Client: The target is the DNA polymerase, beta domain protein region, from Chloroflexota.

Target sequence: MGADISFDTIFADTPVVVAWLFGSRAGGRVHARSDFDIAVLFAPETTREERARWRLELIGRLSAAYRSDAIDLAVLNDAPPLLRYEALRPRHVLYNRNDEERVAFEVRTMQEWFDWAPRYRRMLRARMKQFAEGNVRLGP

Starting minibinder: MKKLSEEALEEYEELIEMLESLPDIYEKYIESGFSDSDKFPESHNEEKDSVLEQLEEFKRRNS

In silico complex, binder last:
Amino acid sequence: MGADISFDTIFADTPVVVAWLFGSRAGGRVHARSDFDIAVLFAPETTREERARWRLELIGRLSAAYRSDAIDLAVLNDAPPLLRYEALRPRHVLYNRNDEERVAFEVRTMQEWFDWAPRYRRMLRARMKQFAEGNVRLGP
Amino acid sequence: MKKLSEEALEEYEELIEMLESLPDIYEKYIESGFSDSDKFPESHNEEKDSVLEQLEEFKRRNS
């Protein structure tokens, strides 16, 4: 019943630049009541206080549009790297005002997420080396 | 990021498709609980690292 949502109507009069659908529908468990996880990127000139006020307003708009009280809205401006990456991974864009800003944010998010991977790989190798040295210490 | 031509947007989408087609080897290894060292993802990561470098170069060219 919420399939005919006009995201332009929801977002166009707001400072939202991009919105994505992600979360439980992409690979998670489905509760008896489904969750809709939506991520937004606000214009960079917005303050944290403005984004918090818009988050509440937009949850109201989205809840009305989906006819559901199970809406969760993540503000990617304020989110940690894992949440940013998880929001982008399904590649399900709901609203996009500006390709340049979207692409810049997506590339930055991937760079930040995958910059961590080499350090994590070094940590794993060091741990595996310590394990192997302990295992091969058979003594005479 | 500067104004992206249609060709630049197509290049971006192709890079993203390449990245998405590669297995997320670190996630699989973490999910395994590090219990199987022969699944350590050294060779698979080289391809993903190459695509990530291309994305970084794309951003640099279009900044």

Consultant: Every structure and every change in binding here comes from prediction, not measurement.

Client: The first candidate changes I to M at position 16 and L to F at position 52. In the starting binder, I16 rests against target R91 and L52 against target F114. What happens?

Consultant: Computed binding stays about level, so the starting design remains the template, the best so far. Both new side chains keep those partners and also reach target M110, with no clear benefit.

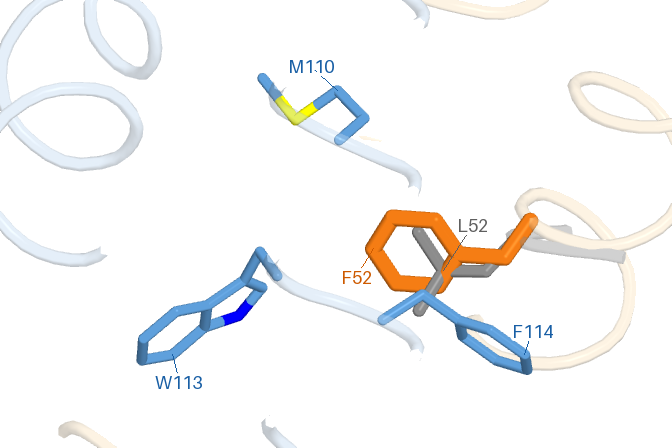
L to F at binder position 52 near target M110, W113 and F114, with the old side chain gray, the new one orange and target residues blue. Here and below, any dashes link polar atoms that lie close in one sampled model; the text goes by what most predictions agree on, which may be fewer bonds.

Client: What about K to Q at position 2 with L to Q at position 4? K2 grazes target E100, while L4 lies against target E100 and V103 and makes a backbone hydrogen bond to E100.

Consultant: Computed binding goes down, and the template stands. The candidate cannot be placed reliably on the target. Losing the hydrophobic leucine may matter, but the two mutations cannot be separated.

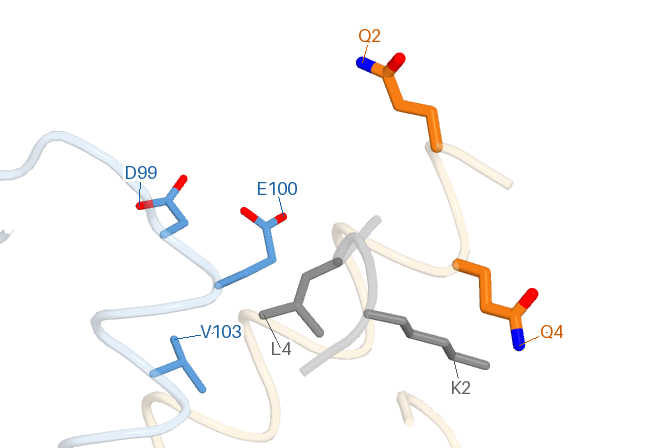
L to Q at position 4 and K to Q at position 2, laid onto the template's pose near target D99, E100 and V103.

Client: Suppose we change E to F at position 20 and I to W at position 30. E20 forms a salt bridge with target R91, and I30 has no lasting contact.

Consultant: Computed binding goes up, making this the template. F20 nestles among target Y85, L88, R89, R91 and M110, and W30 meets target Y120. Burying a ring probably outweighs the lost salt bridge, though either mutation could contribute.

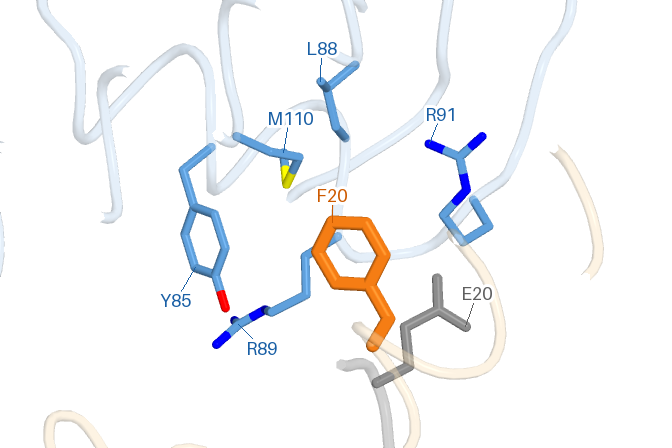
E to F at position 20, with target Y85, L88, R89, R91 and M110.

Client: And F to E at position 20, in that same pocket, with K to F at position 59? K59 touches target V107 and hydrogen bonds to target Q111.

Consultant: Down goes computed binding, so neither is kept. E20 retains only target R91, while F59 lies on target A104 and V107. The emptied pocket is a likely cause, but position 59 may share the blame.

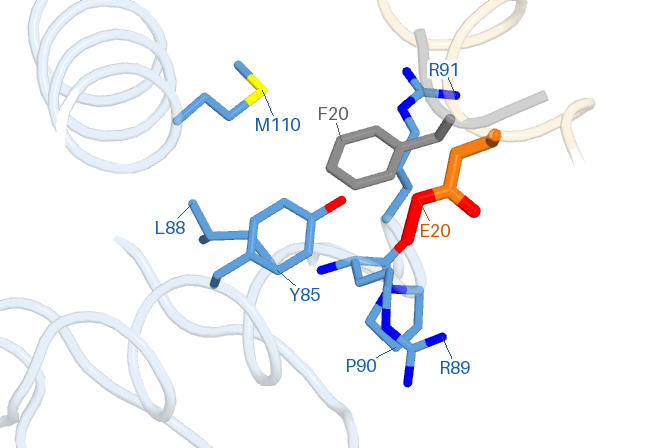
F to E at position 20, with target Y85, L88, R89, R91 and M110.

Client: How does E to D at position 56 fare? E56 only brushes target Q111.

Consultant: Computed binding hardly moves, and the template stays. D56 hydrogen bonds to Q111, and the pose shifts, bringing binder W30 and F34 against target F131. These new contacts yield no apparent advantage.

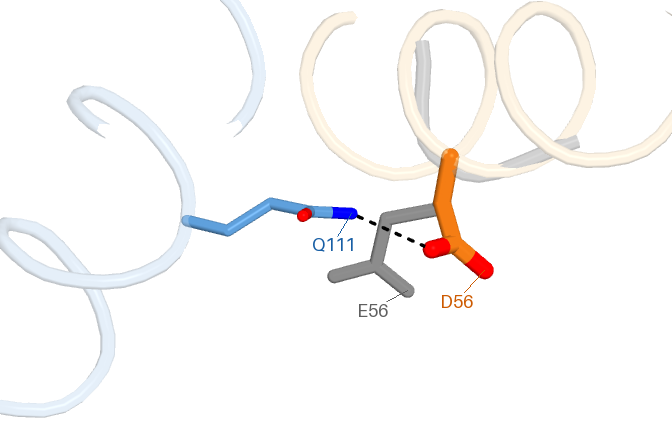
E to D at position 56, beside target Q111.

Client: What of F to A at position 40, a loop residue that leans on target R121 and R125?

Consultant: Computed binding is much the same, and we keep the template. A40 makes no steady contact, and binder K59 loses its bond to target Q111, which suggests that both interactions are dispensable.

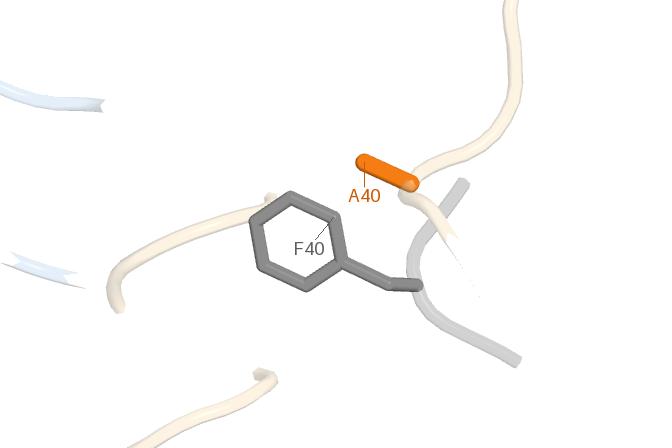
F to A at position 40, with the old binder laid onto the new pose and no target residue near enough to draw.

Client: Take K to M at position 59, where the lysine contacts target V107 and Q111.

Consultant: This raises computed binding and becomes the template. M59 gives up the hydrogen bond but stays on V107, and binder M1 gains contact with target E100. A flexible, uncharged chain plausibly suits the valine's greasy surface better.

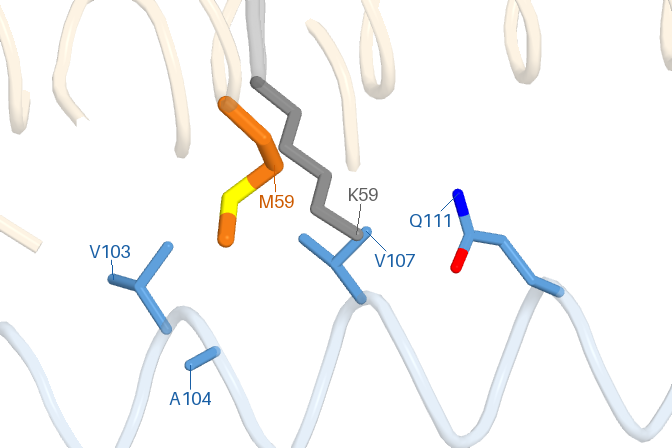
K to M at position 59, with target V103, A104, V107 and Q111.

Client: Then E to K at position 42 with M to Y at position 59? E42 sits clear of the target, and M59 covers target V107.

Consultant: Computed binding falls, so both are dropped. K42 makes no contact either, and Y59 trades V107 for target A104. The rigid ring may fit less well, although the charge reversal could also count.

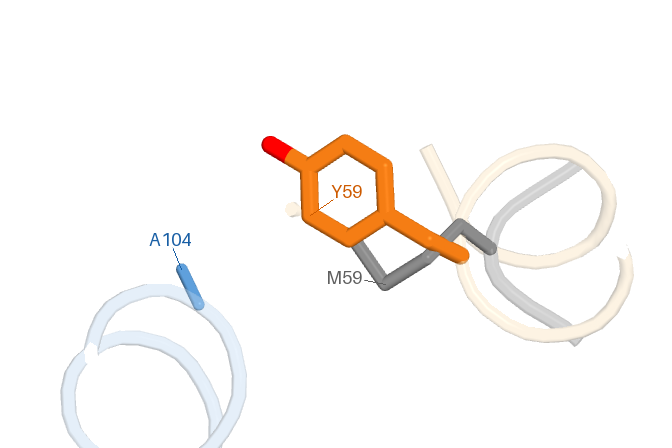
M to Y at position 59 near target A104, with the old binder laid onto the new pose.

Client: What does K to R at position 3 do? K3 skims target E100.

Consultant: It leaves computed binding about where it is, and the template too. R3 carries the same charge and skims E100 just as lightly.

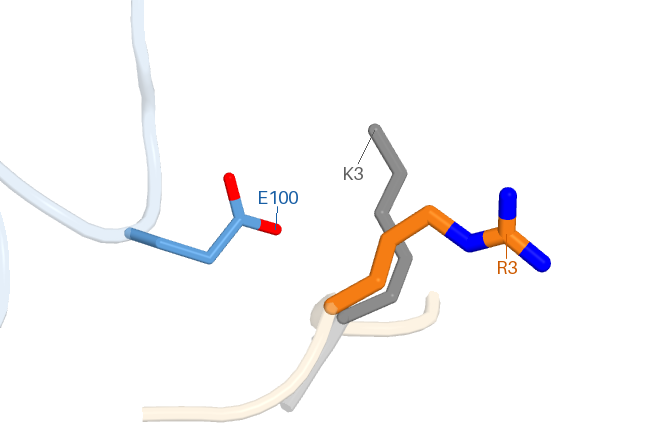
K to R at position 3, beside target E100.

Client: Consider P to H at position 23 with L to F at position 52. P23 has no regular partner, and L52 touches target F114.

Consultant: Up goes computed binding, and the template takes both. H23 lies against target Y85 and W113, F52 spans target M110, Q111 and F114, and binder D24 forms a salt bridge with target R89. Histidine may help by meeting aromatic neighbors and by replacing a proline inside a helix. F52 brought no gain in its earlier pairing, which hints at H23 without proving it.

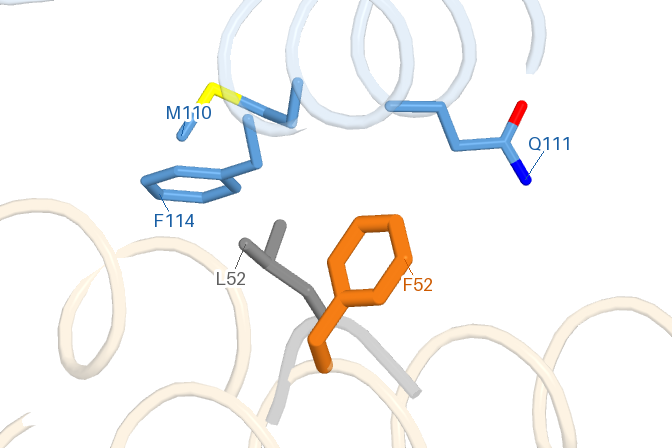
L to F at position 52, with target M110, Q111 and F114.

Client: What about F to E at position 20 alone? F20 still occupies the site formed by target Y85, L88, R89, R91 and M110.

Consultant: Computed binding drops sharply, so F20 stays. The glutamate only grazes R89, R91 and M110. This isolates position 20: despite the two arginines, the site appears to need nonpolar bulk more than an opposite charge.

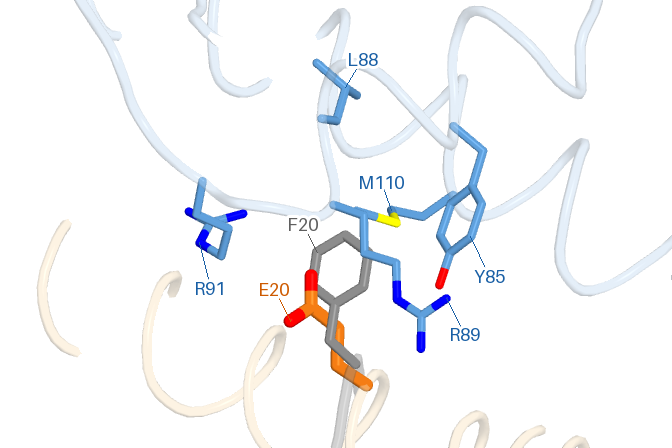
F to E at position 20, among target Y85, L88, R89, R91 and M110.

Client: And L to Y at position 4? L4 contacts target E100 and V103, with its backbone hydrogen bond to E100.

Consultant: Computed binding rises, and Y4 joins the template. It covers target D99, E100 and V103, and the backbone bond moves to D99. Binder K2 also bonds backbone to backbone with D99, while binder M1 lets go. The larger ring seems to seat this loop more snugly.

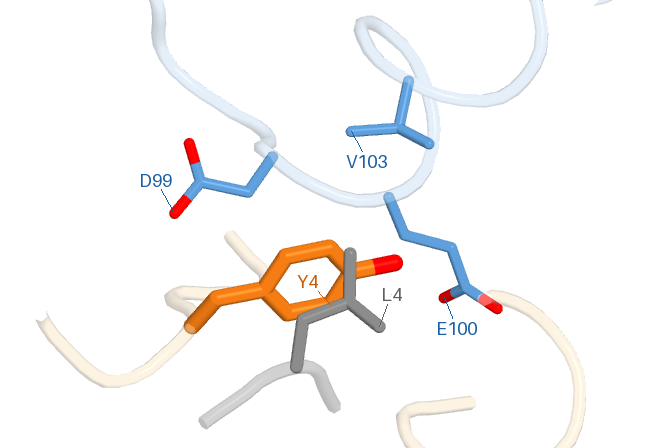
L to Y at position 4, with target D99, E100 and V103.

Client: Now E to A at position 10 with Y to W at position 26. E10 has no steady contact, and Y26 rests on target P118 and R121.

Consultant: There is no real change in computed binding, and neither is adopted. A10 stays out of contact, and W26 adds target A117. Tyrosine may already cover enough of this patch.

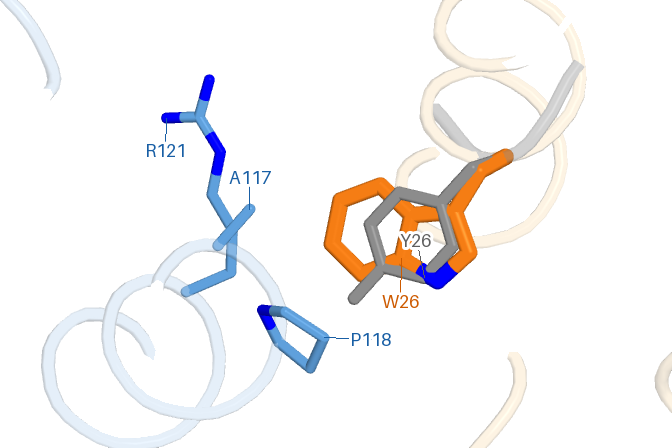
Y to W at position 26, with target A117, P118 and R121.

Client: How about S to R at position 63, which lightly touches target E100?

Consultant: Computed binding holds steady, as does the template. R63 forms no salt bridge and still only brushes E100, perhaps because the chain end is mobile.

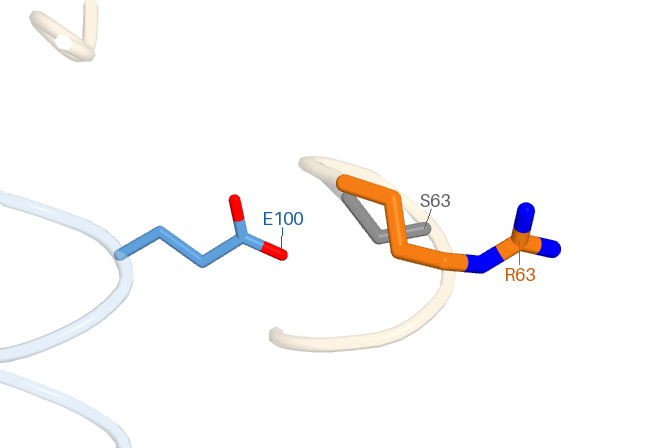
S to R at position 63, beside target E100.

Client: Suppose we pair K to Y at position 3 with Y to T at position 4. K3 grazes target D99, while Y4 covers target D99, E100 and V103.

Consultant: The pair lowers computed binding and is set aside. Y3 takes over those partners, but T4 loses contact and binder K2 loses its backbone bond to D99. The ring probably needs to be at position 4 to hold the loop in register.

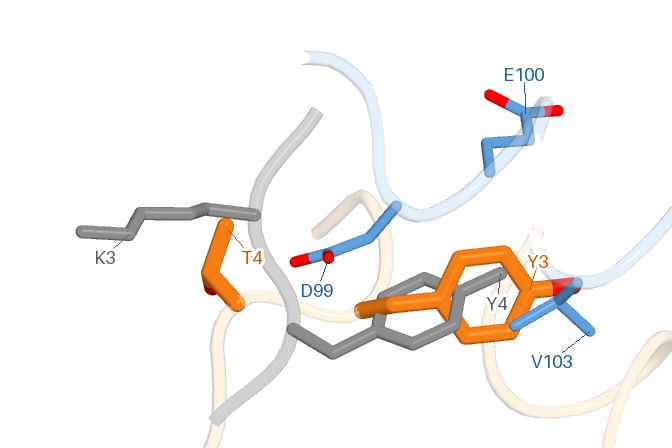
Y to T at position 4 and K to Y at position 3, with target D99, E100 and V103.

Client: What about L to N at position 9 with I to M at position 16? L9 touches target D99, and I16 now touches target E106 and M110.

Consultant: Computed binding is essentially unchanged, so the template remains. N9 hydrogen bonds to target R102, and M16 keeps only M110. Both positions may be tolerant, or the effects may cancel.

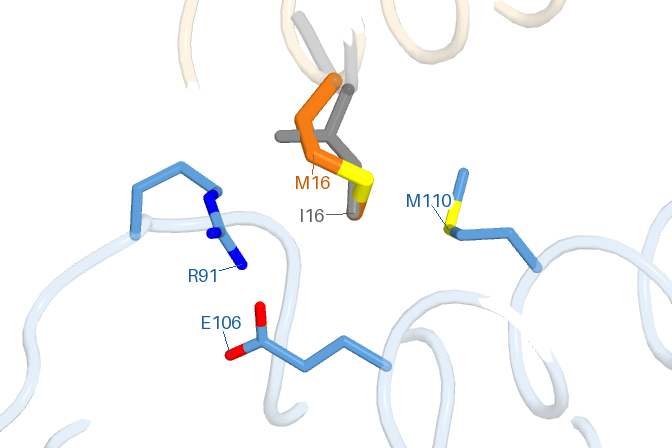
I to M at position 16, with target R91, E106 and M110.

Client: And I to M at position 16 with S to P at position 35? I16 has those same partners, and S35 makes a backbone hydrogen bond to target R125.

Consultant: Computed binding comes out about even, and neither is kept. M16 again touches only target M110, and P35 rests against R125 without the bond, so that bond seems unnecessary.

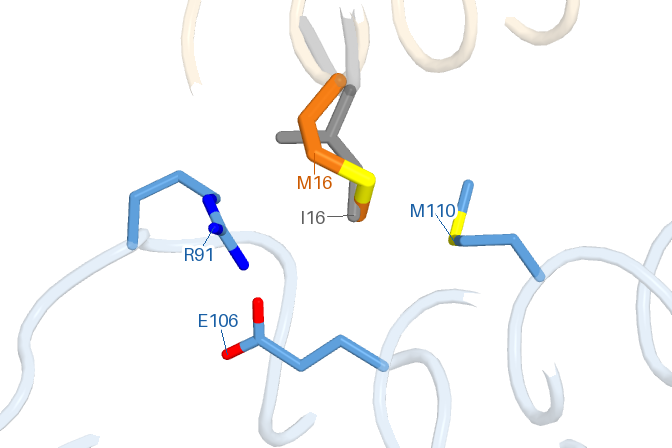
I to M at position 16, near target R91, E106 and M110.

Client: Which design is best overall?

Consultant: The current template, whose computed binding is far above the start's, with a confidently predicted interface. It carries Y4, F20, H23, W30, F52 and M59.

Its sequence is: MKKYSEEALEEYEELIEMLFSLHDIYEKYWESGFSDSDKFPESHNEEKDSVFEQLEEFMRRNS

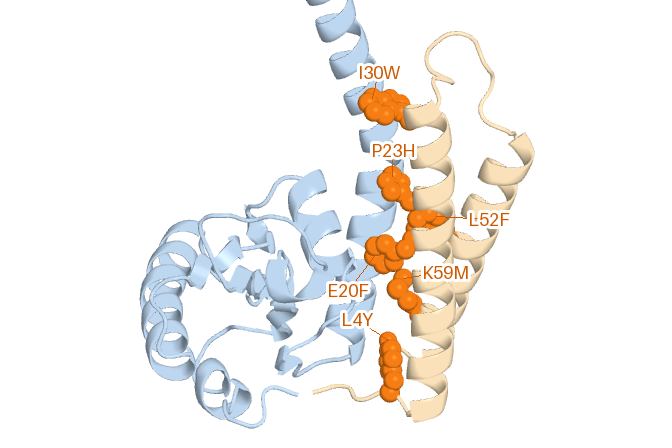
The final complex, with the target pale blue, the binder pale orange and side chains that differ from the start as orange spheres.

Client: So what does this target want from a binder?

Consultant: The predictions most clearly favor phenylalanine at binder position 20, among target Y85, L88, R89, R91 and M110. They also favor tyrosine at position 4, against target D99, E100 and V103, and a flexible nonpolar methionine at position 59, on target V107. Binder H23 by target Y85 and W113, F52 by target M110 and F114, and W30 by target R121 extend the interface, though none is tested alone.

The predictions argue against glutamate at position 20 and, on evidence from paired mutations, against glutamine or threonine at position 4 and aromatic rings at position 59. Extra contacts alone often make no difference, so what they favor is a well-fitting ring or nonpolar chain at these few sites.